Engineer: This site puts exposed hydrophobic side chains beside polar and positively charged ones, so a binder has to cover the former without stranding the latter. The target is a ribosomal protein eL8/eL30/eS12/Gadd45 domain-containing protein from the Terrabacteria group.

Its sequence is: MKHSKLNRLGLAQVAGKLESGEDQVLKAIRSGQAKLVFVAQDASPRTQKKFKDKCSYYKIPINLDHDTLAISQALGKKRSICALTDPGFAKAFLD

The starting 65-residue minibinder is: SRKEALYRLLEAAYVAAAPLAFGLREGLRENAGDSEEARRNRRAIKQIAVSYFEFIDRIEEEANQ

Backbone model:
């Protein structure tokens, strides 16, 4: 079930409510645009710590429940990091 | 039961979201230009994605009642 629900990320991407990739997500975090950050559970410990620390500092929720394969399948391109930038879209995953 | 039917609908909607998102992304790419028609088409494509997301939200909320 959780991978099927993750397919919502593709819809968010089409809607212009998702940023992906390390640099774009960091920019969205710092600017207050990021509402929920996904980091793949199989990303390096250094990468996970970097985003955990940034999200903690900016008080942004972080999701570590999915691996790179699942996130990439949802987005249709290889990505281990993405962020939802709309609170309504983010709410679906924060329940 | 009604709740079981809503969960089956929800699962089907989640599964269908992937091919829909793929097709809509292709539509955005085909309409990446600056023409008024291309901008109109991109707006329509984005609205489809929003509406489908809201449809899933509605079913999910109803199933949890």
């Amino acid at each position: 079930m959780k991978h099927s629900k993750l397919n919502r990320l593709g819809l968010a991407q089409v809607a212009g409510k998702l940023e992906s990739g390390e640099d774009q997500v960091l920019k969205a975090i710092r600017s207050g645009q990021a509402k929920l950050v996904f980091v793949a559970q199989d990303a390096s410990p250094r990468t996970q710590k970097k985003f955990k620390d940034k999200c903690s500092y900016y008080k942004i929720p972080i999701n570590l429940d999915h691996d790179t394969l699942a996130i990439s399948q949802a987005l249709g391109k290889k990505r281990s990091i993405c962020a939802l930038t709309d609170p309504g879209f983010a709410k679906a995953f924060l329940d | 039961s009604r709740k079981e039917a809503l969960y089956r609908l929800l699962e089907a909607a989640y599964v269908a979201a992937a091919p829909l998102a793929f097709g809509l992304r292709e539509g955005l790419r085909e309409n990446a230009g600056d023409s008024e028609e291309a901008r109109r088409n991109r707006r329509a494509i984005k609205q489809i994605a929003v509406s489908y997301f809201e449809f899933i939200d509605r079913i999910e909320e109803e199933a949890n009642q």

Analyst: The structures, and whether a change strengthens, weakens or preserves binding, are computed rather than measured. Each mutant is compared with the working design, the best one so far.

Engineer: Is V50->F, in binder helix 2, favourable or unfavourable for binding?

Analyst: Unfavourable, as predicted. Valine only grazes target A15 and F89. The ring rests against F89, while binder F53 gains target G88 and loses L11, suggesting that the bulk displaces a neighbour.

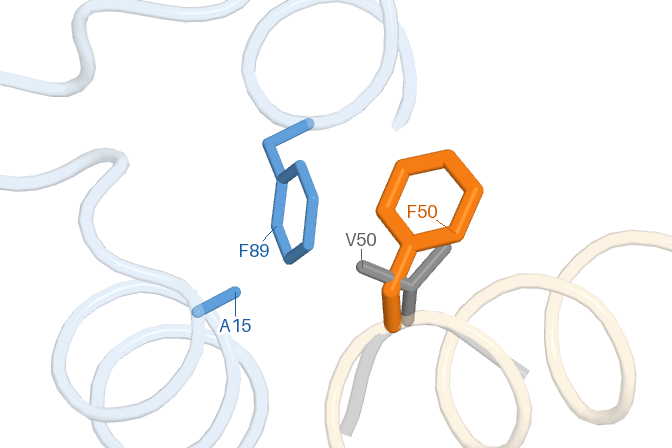
V50->F near target A15 and F89, with the old side chain gray, the new one orange and target residues blue. Only one of the repeated predictions is pictured each time, with dashes for its possible hydrogen bonds; a bond that most other predictions lack is treated as absent in the text.

Engineer: Will the target be bound less tightly after F53->Q, on the same helix?

Analyst: No, about equally tightly in the model. Glutamine gives up target R8, L11 and A92 but keeps F89 and hydrogen-bonds to the G88 backbone, which may compensate.

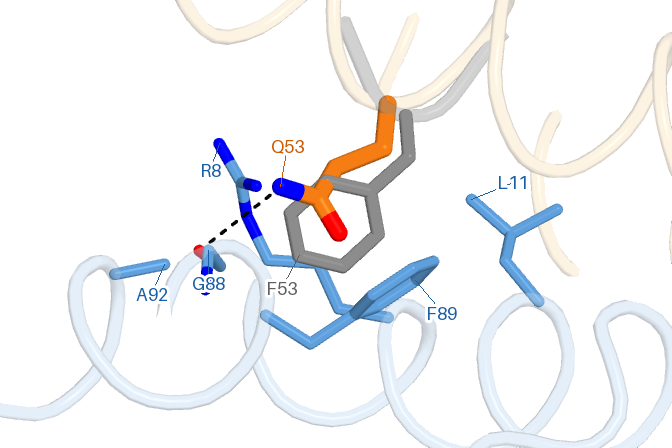
F53->Q with target R8, L11, G88, F89 and A92.

Engineer: How does D57->V, a turn further along, compare in affinity?

Analyst: It is predicted to match the working design. Valine loses the salt bridge to target R8 and only brushes A92, so that bridge seems dispensable here.

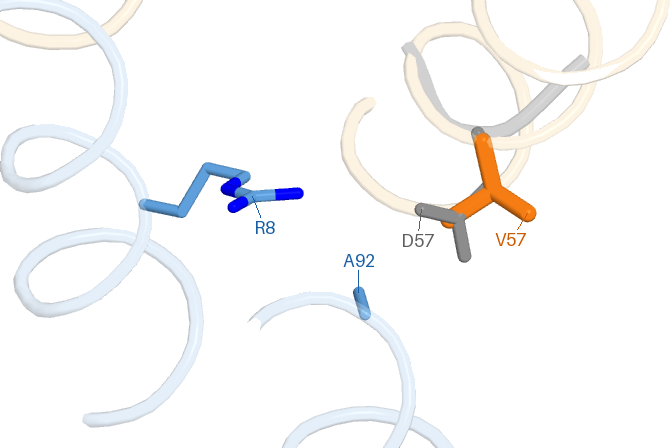
D57->V with target R8 and A92.

Engineer: Is it true that K46->L, also in helix 2, binds more poorly?

Analyst: Yes, by prediction. Both side chains lie against target A15. Binder A49 loses that residue, but other contacts form, leaving the cause unclear.

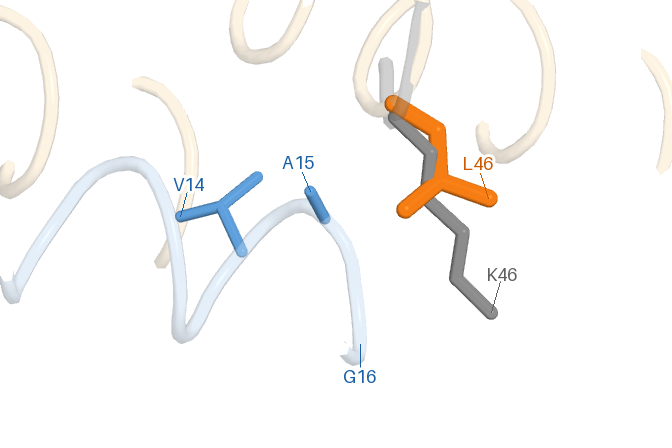
K46->L with target V14, A15 and G16.

Engineer: True or false: F53->N would favour binding.

Analyst: True in the model, and it enters the working design. Asparagine gives up target L11 and A92, keeps F89 and hydrogen-bonds to R8. Binder V50 now reaches target F89, and binder D57 pairs with target K91. Since glutamine is neutral, the shorter amide's fit may matter more than polarity alone.

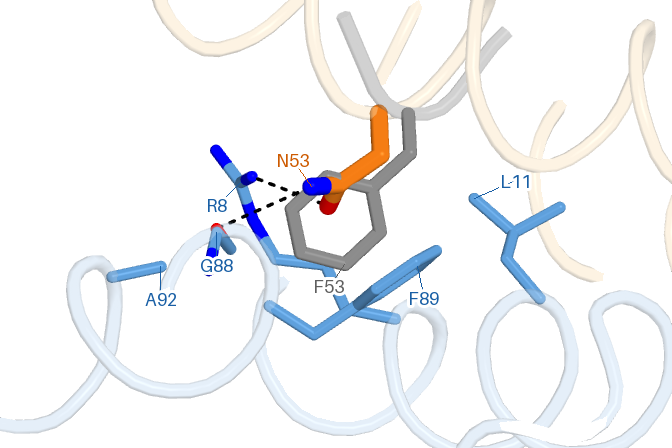
F53->N with target R8, L11, G88, F89 and A92.

Engineer: Is K46->Y a help, a hindrance or neither?

Analyst: A predicted hindrance, although tyrosine keeps target A15 and adds V14. As leucine also does worse, lysine's charge or flexibility may be useful.

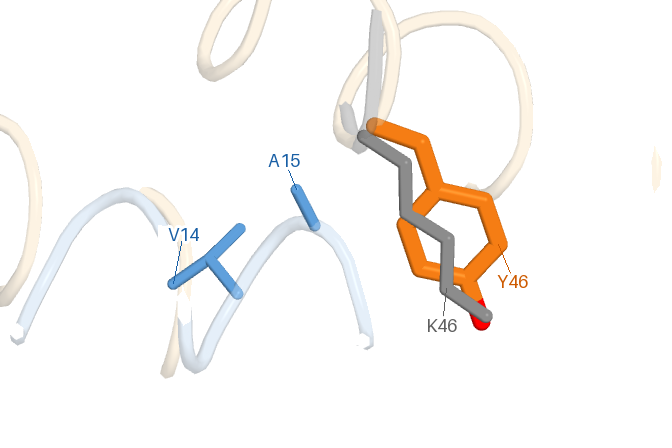
K46->Y with target V14 and A15.

Engineer: State whether the neighbouring I45->Y is favourable or unfavourable.

Analyst: It is computed to be favourable and is carried forward. Either residue only skims target V14, so the benefit may be indirect. Binder E11 gains a hydrogen bond to target S4, binder A17 meets target L11, and binder N53 adds a backbone hydrogen bond with target R8.

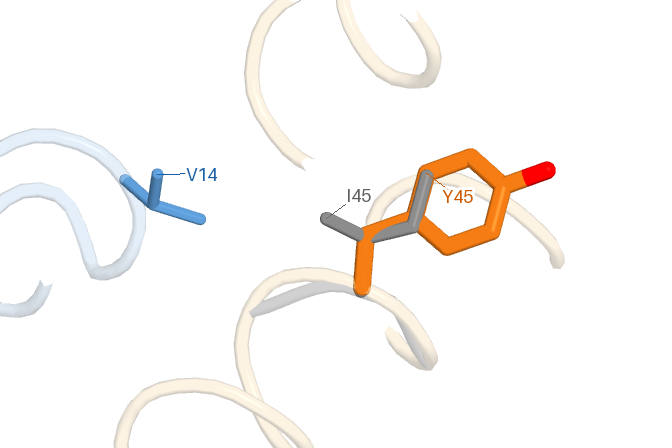
I45->Y with target V14.

Engineer: Will binding be looser after L24->R, in helix 1?

Analyst: Yes, the prediction is far worse. Leucine covers target V14, whereas the mutant cannot be placed reliably on the target. A charge is probably poorly tolerated against that hydrophobic side chain.

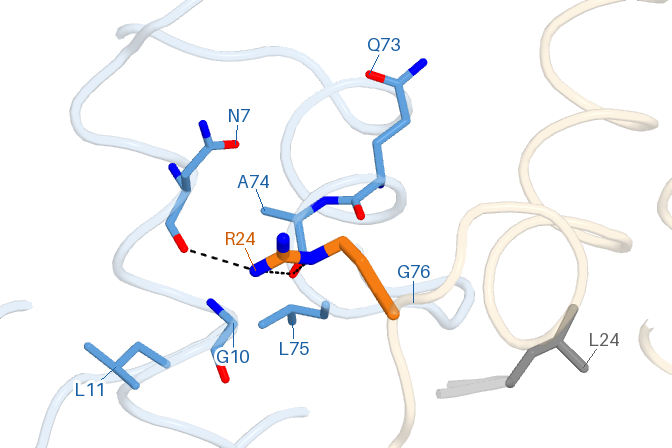
L24->R, with the old binder overlaid on the new pose, near target N7, G10, L11 and Q73 to G76.

Engineer: How does Y14->Q, earlier in that helix, compare with the working design?

Analyst: It has better predicted affinity and is kept. Glutamine preserves tyrosine's contacts with target S4 and K5, its backbone hydrogen bond to N7 and its hydrogen bond to R8. Binder A17 and A18 settle against target N7, perhaps because the ring is gone, though binder N53 loses its backbone bond.

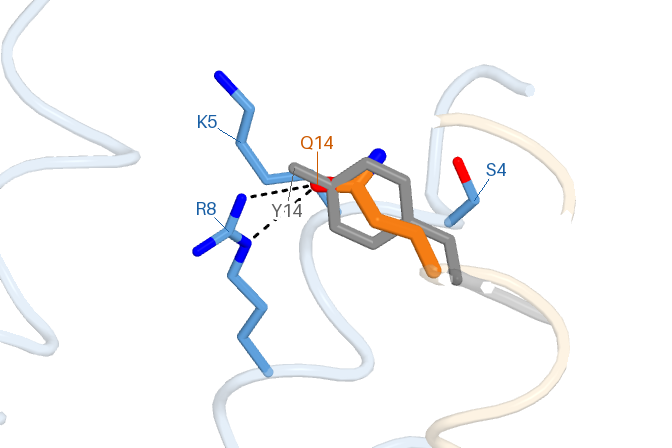
Y14->Q with target S4, K5 and R8.

Engineer: Does the Q14->L mutant bind more poorly?

Analyst: No, modelled binding is comparable, and glutamine stays. Leucine retains target S4, K5 and N7 without the hydrogen bond to R8, which therefore looks optional.

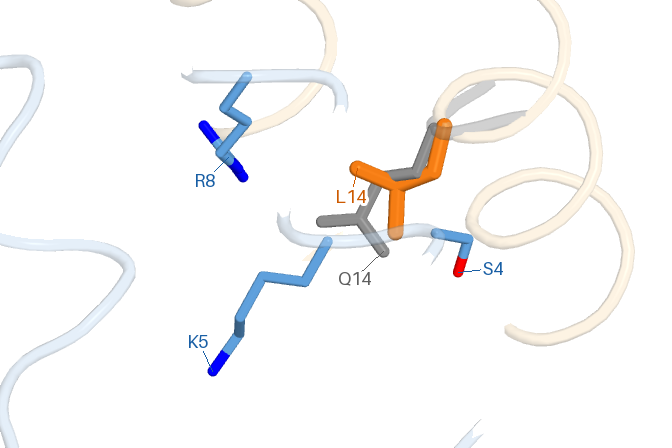
Q14->L with target S4, K5 and R8.

Engineer: True or false: I56->L, in helix 2, would favour binding.

Analyst: False; expected binding is about the same. Both isomers lean on target R8, and binder E61 replaces D57 as the salt-bridge partner of target K91.

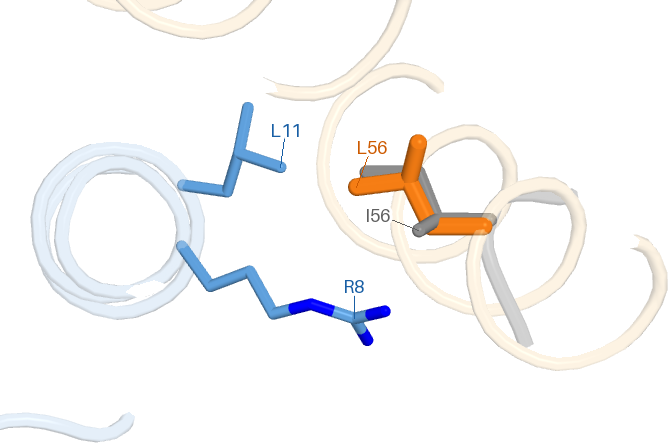
I56->L with target R8 and L11.

Engineer: What is the verdict on R25->L, in helix 1: help, hindrance or neither?

Analyst: Neither, by prediction. A hydrogen bond to target Q13 gives way to nonpolar contact with Q13 and V14, while binder F22 meets target A74 and L75. It looks like an even trade.

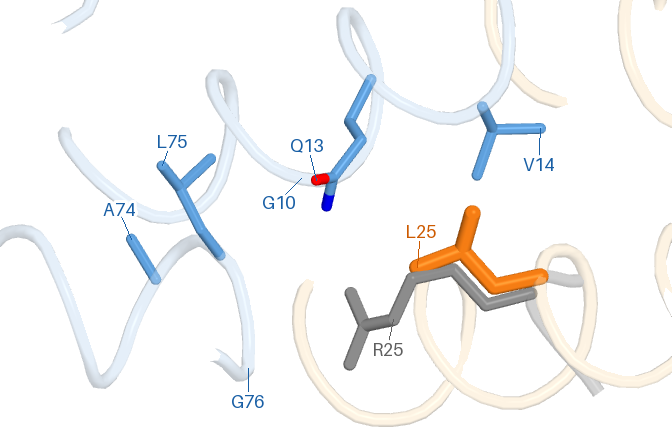
R25->L with target Q13, V14, A74 and L75.

Engineer: Is V15->A, on the same helix, favourable or unfavourable?

Analyst: It looks neutral in the model. Both side chains hardly reach target S4 and N7, so trimming probably removes little.

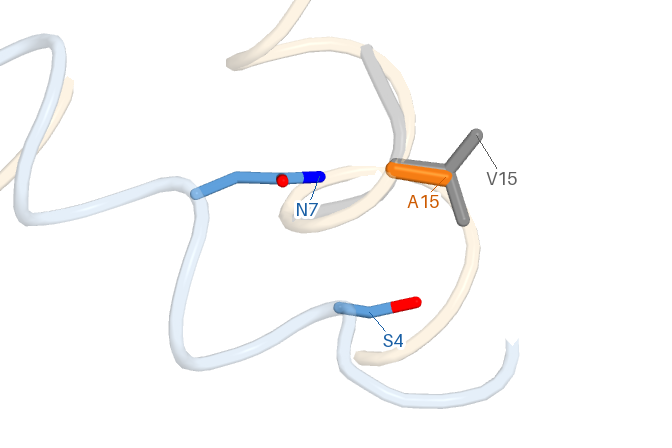
V15->A with target S4 and N7.

Engineer: Will the target be held less tightly after D57->N, in helix 2?

Analyst: No, about as tightly, as computed. Salt bridges to target R8 and K91 become hydrogen bonds to R8 and the G88 backbone, plus contact with K91. Binder E61 picks up target K91, possibly offsetting the lost charge.

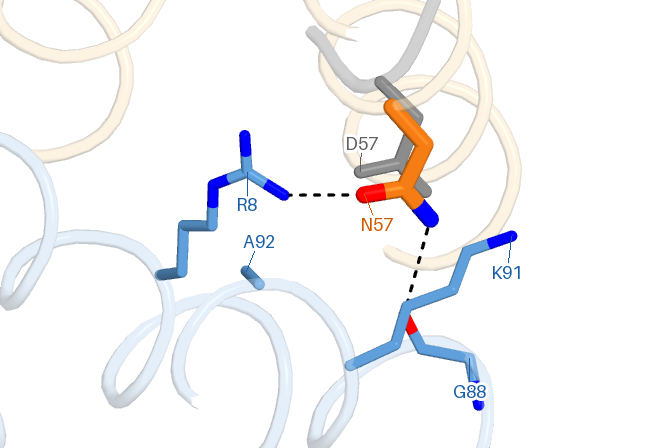
D57->N with target R8, G88, K91 and A92.

Engineer: How does L20->K, in helix 1, compare in affinity?

Analyst: The prediction is a close match. Leucine only grazes target L11, and lysine makes no lasting contact, presumably leaving its charge in water.

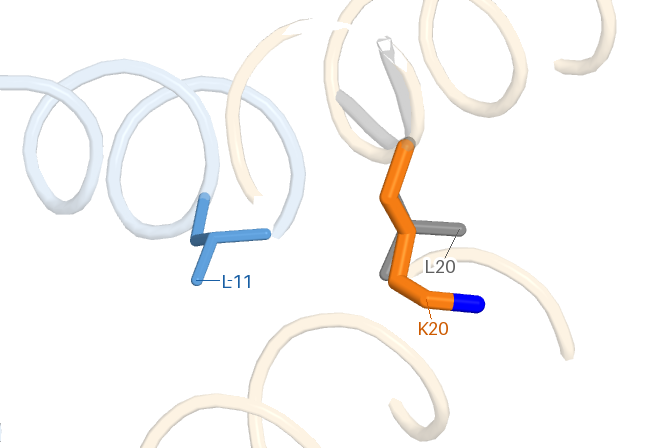
L20->K with target L11.

Engineer: Is it true that Q14->A weakens binding?

Analyst: Yes, in the model. Alanine keeps target S4 and the backbone bond to N7 but loses K5 and R8, and other helix 1 contacts lapse. With tyrosine also trailing glutamine, and leucine level with it, medium size appears to suit this position.

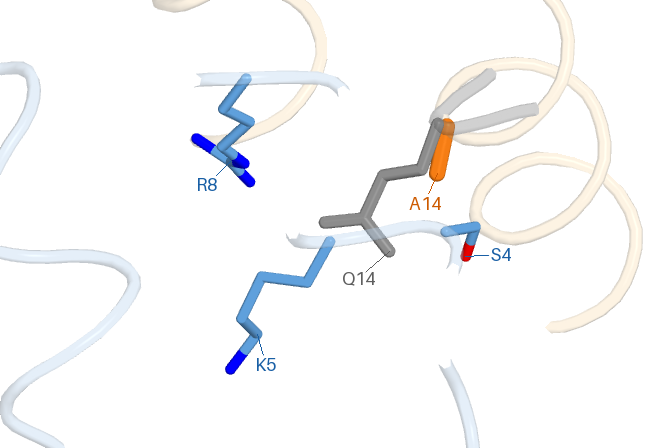
Q14->A with target S4, K5 and R8.

Engineer: True or false: A21->I, also in helix 1, would favour binding.

Analyst: False; predicted binding hardly moves. Alanine touches target G10, and isoleucine adds N7 and L11. Binder A17 loses those same two residues, so coverage seems merely redistributed.

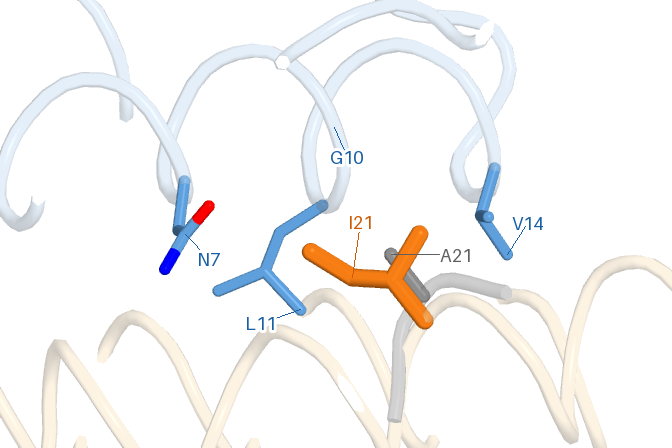
A21->I with target N7, G10, L11 and V14.

Engineer: Which design ranks best overall?

Analyst: The one carrying Y14->Q/I45->Y/F53->N. It is predicted to be far better than the start, with a confidently modelled interface.

Its sequence is: SRKEALYRLLEAAQVAAAPLAFGLREGLRENAGDSEEARRNRRAYKQIAVSYNEFIDRIEEEANQ

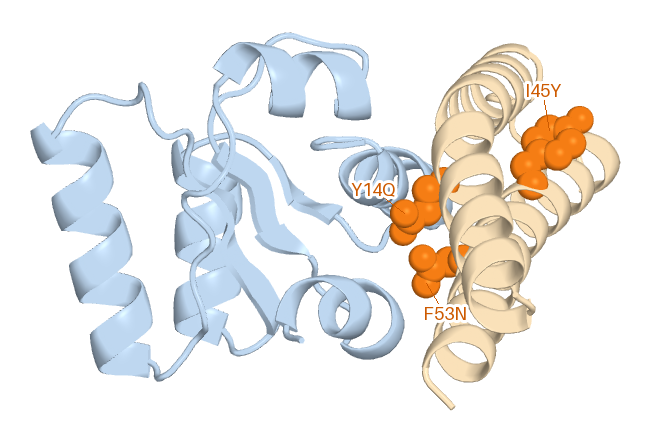
The final complex, with the target pale blue, the binder pale orange and the Y14->Q/I45->Y/F53->N side chains as orange spheres.

Engineer: What does this target want from a binder?

Analyst: The predictions favour nonpolar cover for target L11 and V14, supplied by binder A17, L24, L28, A49 and Y52, though only L24 among these is varied. Beside that patch, they favour a short amide at binder 53, bonding to target R8 while touching F89, and a medium-sized glutamine or leucine at binder 14, against target S4 and K5. Tyrosine is preferred to isoleucine at binder 45, perhaps indirectly.

Binder D57 and E60 pair with target R8, but position 57 tolerates losing its charge. The models disfavour arginine at binder 24 most strongly, and also phenylalanine at 50, leucine or tyrosine at 46, and alanine or tyrosine at 14. Extra contacts alone do not reliably improve predicted binding.